Student: The target is a phasin domain-containing protein from Chlorogloeopsis fritschii.

Target sequence: MHQISEENVHLTFKHALLAKKHGDFVVAIGKRLQKHENLMVQEYGYSIEQYGKLIQYYATQSLMYSKLLMQGHHVADFYTKAVESRMMAAKVHSMAVSIYSRAIEETIDRVSDRMCLS

Starting nanobody, numbered sequentially along its chain: QVQLQESGGGLVQAGGSLRLSCKASGITLDDYVVTWYRQAPGKERELVALIFPGGTSDTVDSVKGRFTISRDNVQNTVYLEMNNLKPEDTAVYYCNAVNMDTNVEYWGQGTQVTVSS

Computed backbone of the complex, before any changes:
Amino acid sequence: MHQISEENVHLTFKHALLAKKHGDFVVAIGKRLQKHENLMVQEYGYSIEQYGKLIQYYATQSLMYSKLLMQGHHVADFYTKAVESRMMAAKVHSMAVSIYSRAIEETIDRVSDRMCLS
Amino acid sequence: QVQLQESGGGLVQAGGSLRLSCKASGITLDDYVVTWYRQAPGKERELVALIFPGGTSDTVDSVKGRFTISRDNVQNTVYLEMNNLKPEDTAVYYCNAVNMDTNVEYWGQGTQVTVSS
Repeated sequence: MHQISEENVHLTFKHALLAKKHGDFVVAIGKRLQKHENLMVQEYGYSIEQYGKLIQYYATQSLMYSKLLMQGHHVADFYTKAVESRMMAAKVHSMAVSIYSRAIEETIDRVSDRMCLS
Repeated sequence: QVQLQESGGGLVQAGGSLRLSCKASGITLDDYVVTWYRQAPGKERELVALIFPGGTSDTVDSVKGRFTISRDNVQNTVYLEMNNLKPEDTAVYYCNAVNMDTNVEYWGQGTQVTVSS
């Protein structure tokens, strides 16, 4: 069995934990926006929440594989799966940021400054 | 009170099959990563298989192609289908459930699997 360095396993775990926090944050933003009085903001909020849940899905996989590696379960695939799952979480996070940016642009174009002046 | 109860173990001839069950009470397994471990006498506990809340599953190389993990959320149960059993599969099999949001973790008491020649 090939050994994966302790530093790489620790780094993988730290990255997975960060991805999980990103997913949690994106879900929270989506839920907050769904409580807004403006129906367009609510629809953007729903979409953002769904992307946040998808981030959580991939981050959870990465985190669990990383945890098992840290516990000494040397399965050849787990390092690769931890990295690939984290990469998917990061890709979905980037998509969520892009949607949020478009939402802000549409809100500004429609003179919805009251939602952004806090 | 939370409990994980393993069942389905027993004595079986090499080449035979068993299905282990891990039934939960006090929690809903839907939100948990469920993992099967096994421990043979005098050996370290080792990972066998896991299944994520979304249904993605994995098995270790030594049982790949012979063992399958699945979940039934209606019955609140996770299964380990074990086929083409070998004497080296003899162990106590443990069910573990962990919530990756809260880090809350539960263990079952184990079920004995014995594979004879």

Tutor: Every structure and binding effect here is a computed prediction, not a measurement.

Student: What does Phe52Leu do in the binder's CDR2?

Tutor: Its predicted effect is strongly negative. Phe52 lies against the target's helical residues Gln61, Met64 and Tyr65. With leucine, the binder docks differently, placing this position by target Ser47, Gln50 and Tyr51. The ring's broad face probably helps anchor the original pose. The starting design remains the running best.

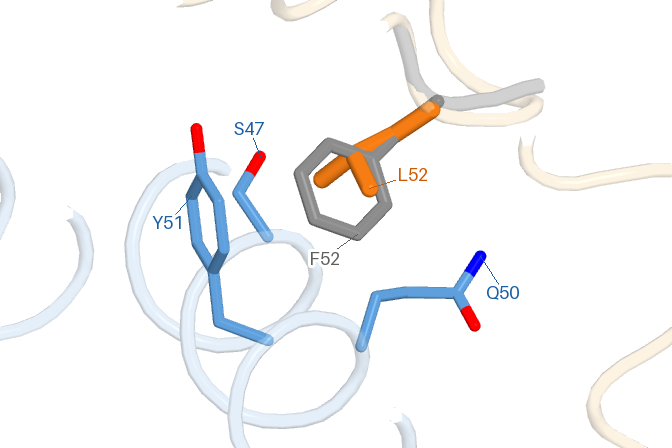
Phe52Leu near target Ser47, Gln50 and Tyr51, with the old binder overlaid on the new pose, the old side chain gray, the new orange and target residues blue. In every panel, a dashed line is a polar contact in that particular model; only those that persist from model to model count as bonds in the text.

Student: What about Thr56Asn in CDR2 with Val98Glu in CDR3?

Tutor: This mutant comes out ahead in the prediction and becomes the running best. Position 56 switches its hydrogen bond from target Tyr57 to Gln61. Position 98 trades nonpolar contact with target Met64 for a salt bridge to Lys67. Pairing opposite charges plausibly helps, but either mutation could supply the gain.

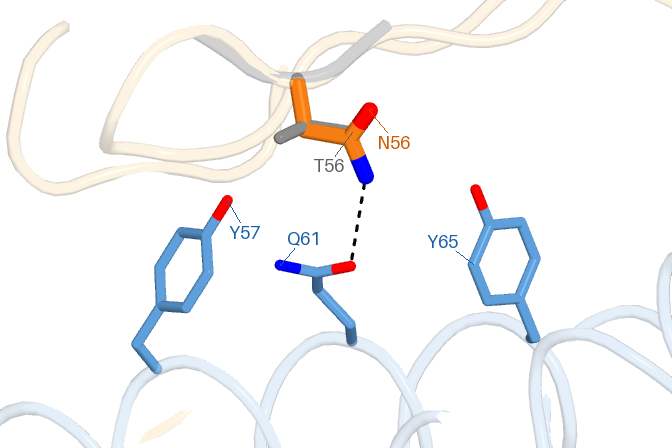
Thr56Asn with target Tyr57, Gln61 and Tyr65.

Student: And Leu50Ile with Phe52Leu, both in CDR2?

Tutor: They fall far behind in the prediction. Leu50 only grazes target Met64, Leu68 and Phe78, while Phe52 covers Thr60, Gln61, Met64 and Tyr65. The mutant cannot be placed reliably, and losing the ring may be enough to explain that.

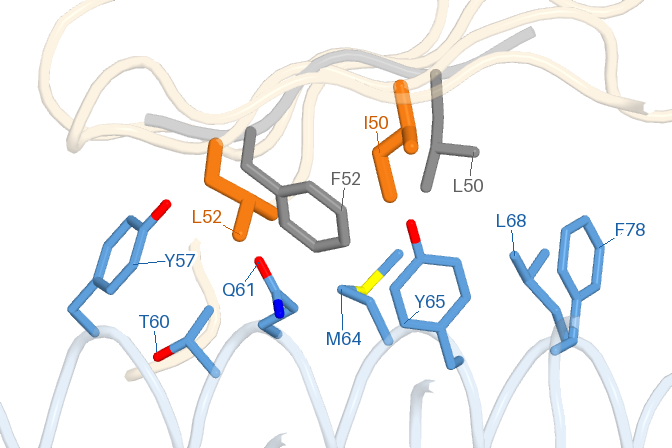
Leu50Ile and Phe52Leu with target Met64, Tyr65, Leu68 and Phe78.

Student: How does Phe52Val fare with Thr59Pro, also in CDR2?

Tutor: The predicted effect is negative. The binder adopts another pose, with Val52 against target Gln50 and Tyr51. Position 59, previously without a lasting partner, brushes target Arg102. Valine may be too small to hold the ring's patch, though proline could also reshape the backbone.

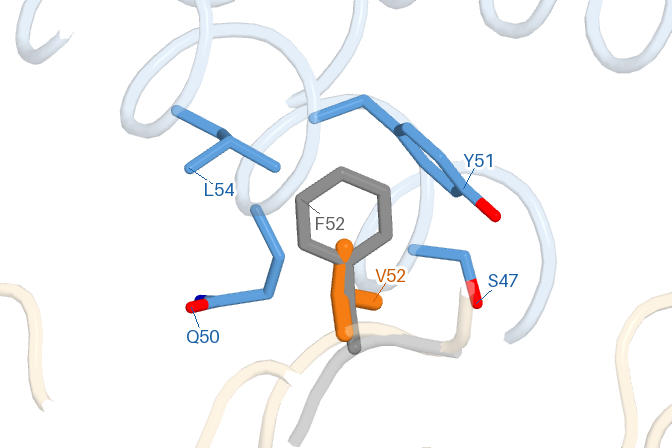
Phe52Val in the new pose, near target Gln50 and Tyr51.

Student: What if Thr35Leu in CDR1 accompanies Glu98Phe?

Tutor: That pair comes out behind in the prediction. Thr35 hardly reaches target Met64, whereas leucine rests on Met64 and Leu68. Phe98 contacts target Met64 and Lys67 but cannot form the salt bridge, and binder Tyr37 loses target His73. The added hydrophobic contact apparently fails to repay those losses.

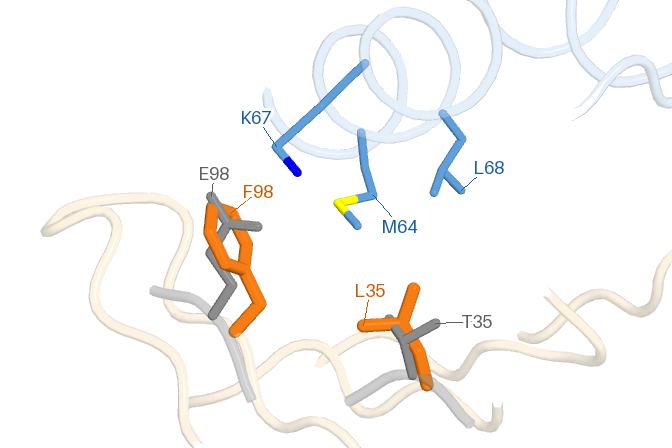
Thr35Leu and Glu98Phe with target Met64, Lys67 and Leu68.

Student: What happens with Phe52Asp?

Tutor: The predicted effect is large and negative, and no dependable pose emerges. A short, charged side chain probably cannot replace a ring lying over target Met64 and Tyr65, and stripping water from its charge would be costly.

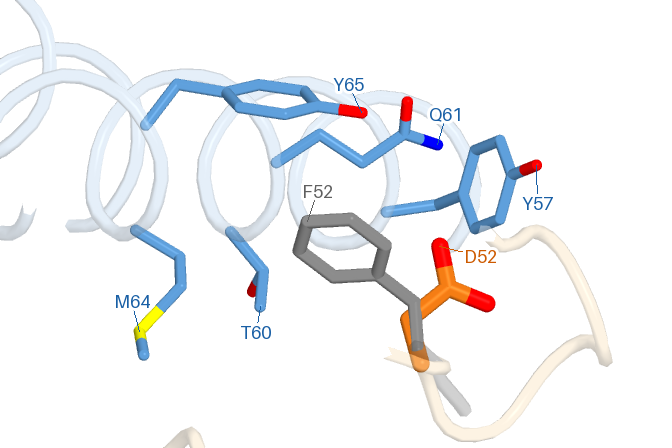
Phe52Asp on the earlier pose, with target Gln61, Met64 and Tyr65.

Student: And the CDR2 pair Pro53Leu and Asp58Val?

Tutor: The prediction puts it far behind, in a shifted pose. Asp58 hydrogen-bonds to target Tyr65 and forms a salt bridge with Lys81; valine offers only nonpolar contact with Tyr65 and Phe78. Position 53 loses its faint touch on target Tyr57. Lost polar bonds or a looser loop could each contribute.

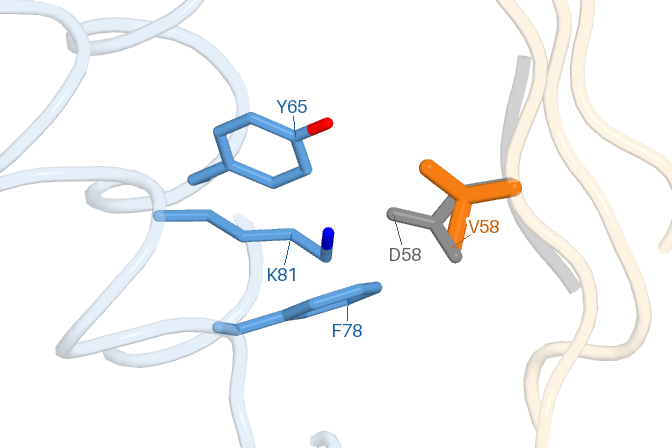
Asp58Val with target Tyr65, Phe78 and Lys81.

Student: What does Phe52Leu alone do to the present running best?

Tutor: Again the predicted effect is strongly negative. The ring's contacts with target Thr60, Gln61, Met64 and Tyr65 give way to an uncertain placement, so binder Asn56 and Glu98 do not compensate.

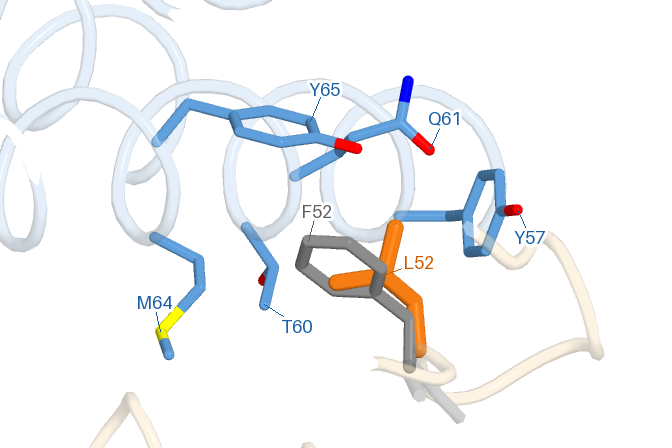
Phe52Leu with target Thr60, Gln61, Met64 and Tyr65.

Student: How about Glu98Pro and Asp101Pro in CDR3?

Tutor: This mutant trails badly in the prediction. Two salt bridges disappear: Glu98 to target Lys67, and Asp101 to target Lys20. In the shifted pose, Pro98 meets target Met64, while Pro101 skims Leu17, Lys20 and Leu63. Besides removing charges, the prolines may distort the loop.

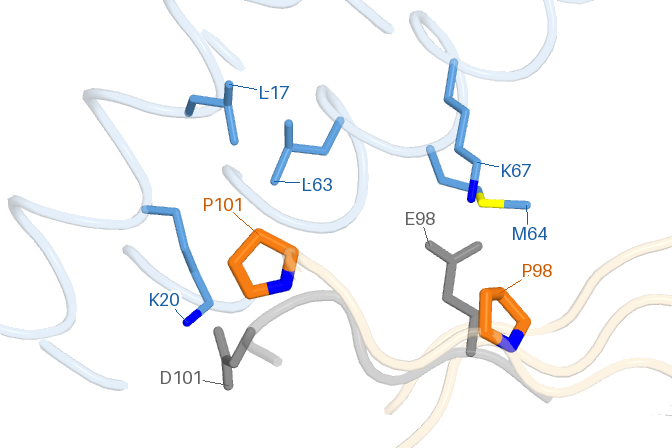
Glu98Pro and Asp101Pro in the new pose, with target Lys20, Met64 and Lys67.

Student: What does Leu50Tyr do?

Tutor: It comes out far behind in the prediction. Where leucine makes only glancing contact, tyrosine presses on target Tyr65 and Phe78, but binder Asp58 loses its hydrogen bond and packing with Tyr65. The larger ring seems to displace a useful neighbor.

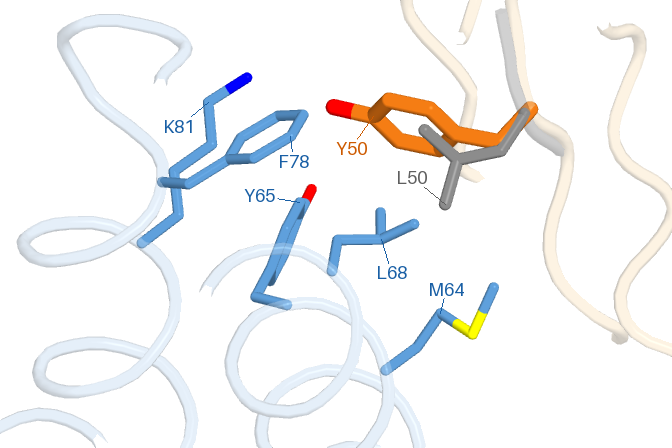
Leu50Tyr with target Tyr65, Phe78 and Lys81.

Student: And Phe52Tyr?

Tutor: The predicted effect is sharply negative, with no trustworthy pose to show why. An aromatic ring alone is evidently insufficient. Perhaps the extra hydroxyl fits poorly where phenylalanine meets the target helix.

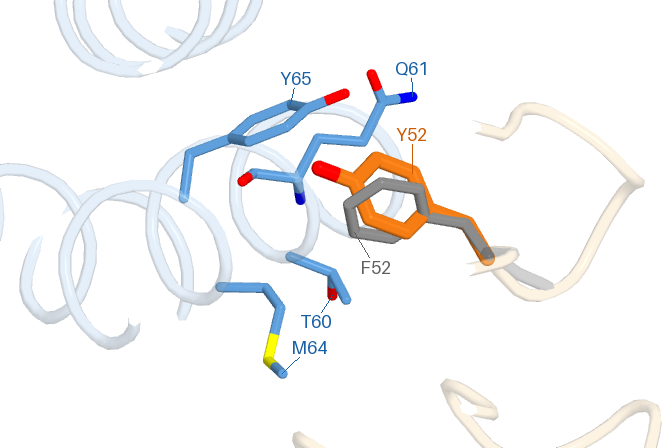
Phe52Tyr on the earlier pose, with target Gln61, Met64 and Tyr65.

Student: What about Asn56Ser with Asp58Val?

Tutor: They land far behind in the prediction, without a settled pose. Serine may be too short for Asn56's bond to target Gln61, and valine cannot reproduce Asp58's polar bonds to target Tyr65 and Lys81. Both mutants containing Asp58Val do badly, though neither isolates it.

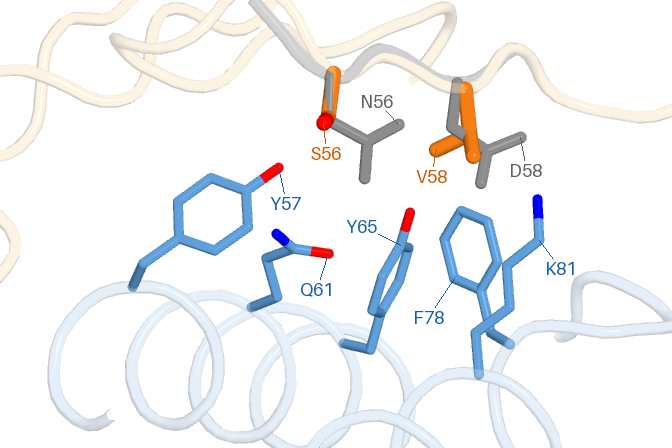
Asn56Ser and Asp58Val on the earlier pose, with target Gln61, Tyr65 and Lys81.

Student: How does Asp101Tyr fare?

Tutor: Its predicted effect is positive, making it the running best. Aspartate pairs with target Lys20 but sits near the similarly charged Asp24. Tyrosine lies against target Lys53, Gln56 and Tyr57, with backbone-mediated hydrogen bonds to Lys20 and Gln56. Broader packing and less repulsion probably outweigh the lost salt bridge. The pose also shifts: binder Pro53 settles onto target Tyr57, while binder Leu47 leaves target His73 and Phe78.

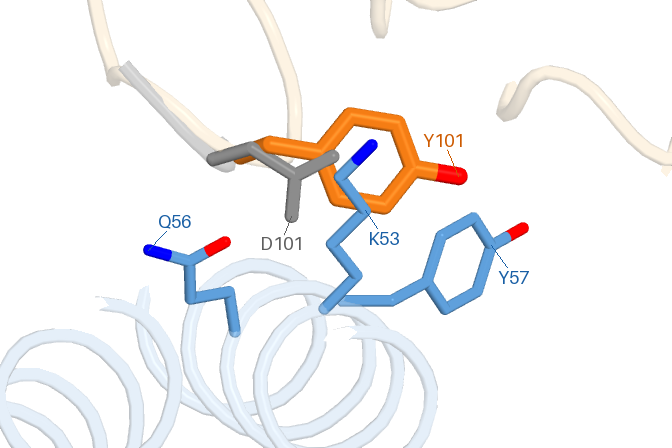
Asp101Tyr in the new pose, with target Lys53, Gln56 and Tyr57.

Student: What if Phe52Leu and Asp58Val are now combined?

Tutor: The predicted effect is heavily negative, and the docking becomes uncertain. Tyr101 apparently cannot make up for losing both the ring over target Met64 and the acid bonded to target Tyr65 and Lys81.

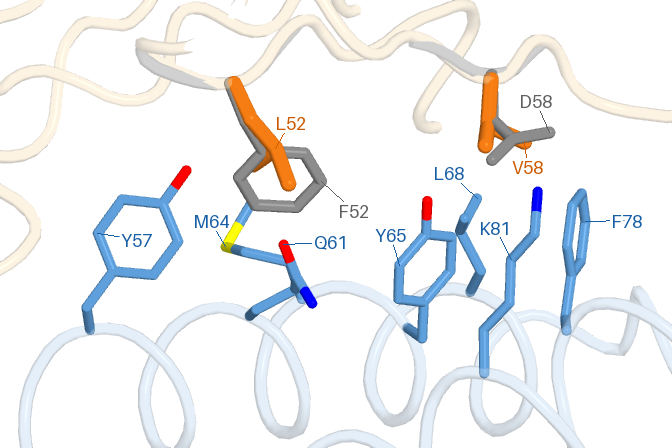
Phe52Leu and Asp58Val on the earlier pose, with target Met64, Tyr65 and Lys81.

Student: And Leu50Ile with Tyr101Ser?

Tutor: That mutant comes out behind in the prediction, with a shifted pose. Isoleucine keeps the contact that leucine now makes with target Met64. Serine hydrogen-bonds to target Lys20 but gives up the ring's packing on Lys53, Gln56 and Tyr57, a plausible but unisolated cause.

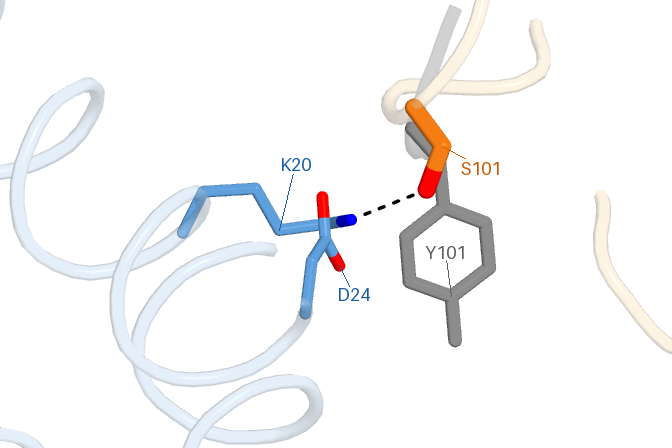
Tyr101Ser in the new pose, with target Lys20 and Asp24.

Student: What about Leu50Thr with Tyr101Lys?

Tutor: The prediction leaves it far behind and finds no convincing pose. Threonine offers target Met64 less nonpolar surface, while lysine would replace the ring with a positive charge near target Lys20 and Lys53. Either could hurt.

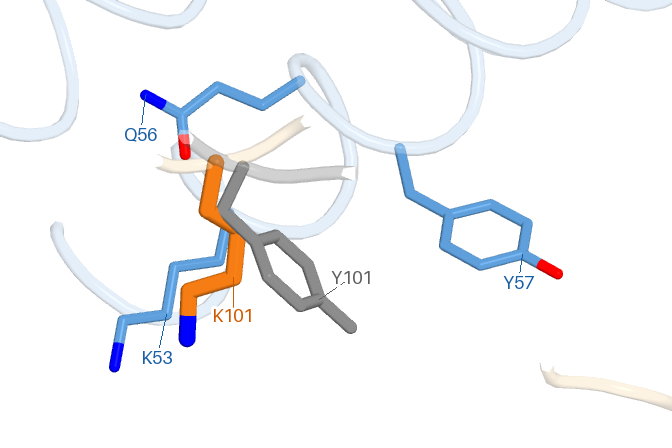
Tyr101Lys on the earlier pose, with target Lys53, Gln56 and Tyr57.

Student: What do Phe52Trp and Gly54Asp do in CDR2?

Tutor: Together they come out ahead in the prediction and join the running best. Tryptophan retains the packing on target Gln61, Met64 and Tyr65 and adds a hydrogen bond to Tyr65. Position 54 only grazes target Tyr57, before and after. Binder Leu47 regains target His73 and Phe78, although binder Val33 and Leu50 lose their packing on target Met64. Tryptophan's broad ring and NH donor offer an explanation, but Asp54 may contribute too.

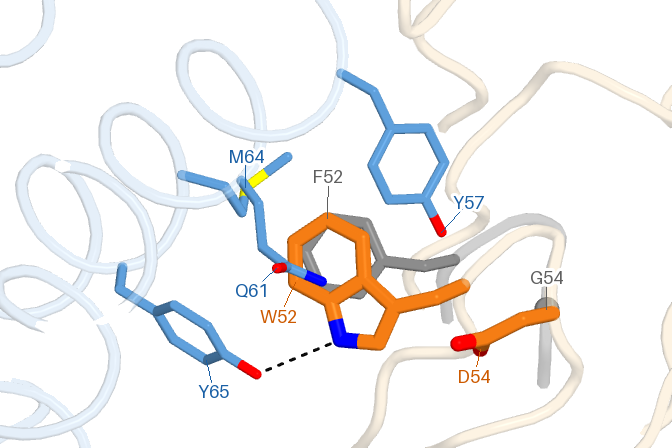
Phe52Trp and Gly54Asp with target Tyr57, Gln61, Met64 and Tyr65.

Student: And Trp52Met with Pro53Ala?

Tutor: The predicted effect is negative. Methionine still reaches target Gln61, Met64 and Tyr65 but lacks the hydrogen bond, and alanine scarcely touches target Tyr57, where proline sits snugly. Both replacements are also more flexible, which may loosen the fit.

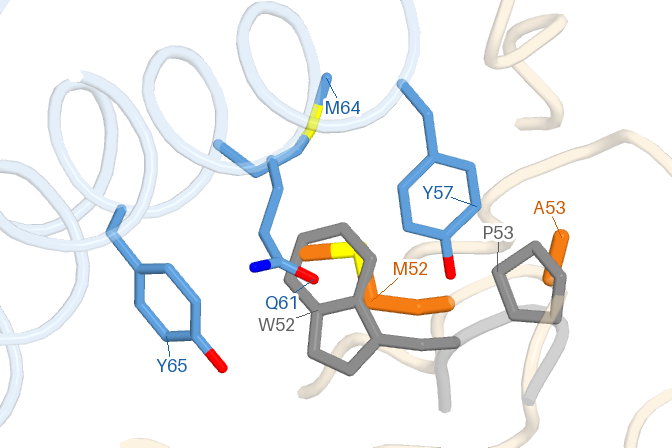
Trp52Met and Pro53Ala with target Tyr57, Gln61, Met64 and Tyr65.

Student: Which design is best overall?

Tutor: The one carrying Phe52Trp, Gly54Asp, Thr56Asn, Val98Glu and Asp101Tyr. It comes out far ahead of the start in the prediction, with a confidently modelled interface.

Its sequence: QVQLQESGGGLVQAGGSLRLSCKASGITLDDYVVTWYRQAPGKERELVALIWPDGNSDTVDSVKGRFTISRDNVQNTVYLEMNNLKPEDTAVYYCNAENMYTNVEYWGQGTQVTVSS

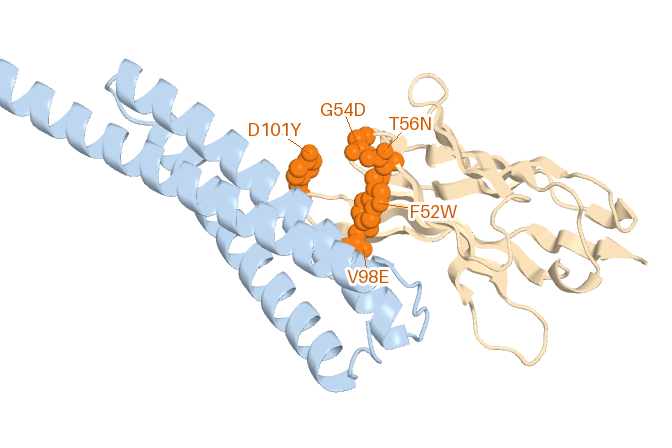
The final complex, with the target pale blue, the binder pale orange and side chains that differ from the start as orange spheres.

Student: So what does this target want from a binder?

Tutor: The predictions favor tryptophan or phenylalanine at binder position 52, over target Gln61, Met64 and Tyr65, and tyrosine at 101, against target Lys53, Gln56 and Tyr57. They also favor acids at binder positions 58 and 98, facing target Lys81 and Lys67 respectively, though that evidence comes from paired mutations. Nonpolar support comes from binder Pro53 and Met100 on target Tyr57, and from the binder's framework residues Tyr37 and Leu47 on target Leu68.

They disfavor aliphatic residues, aspartate or tyrosine at 52, and tyrosine at 50. Combinations with valine at 58, prolines in CDR3, or serine or lysine at 101 also fall behind.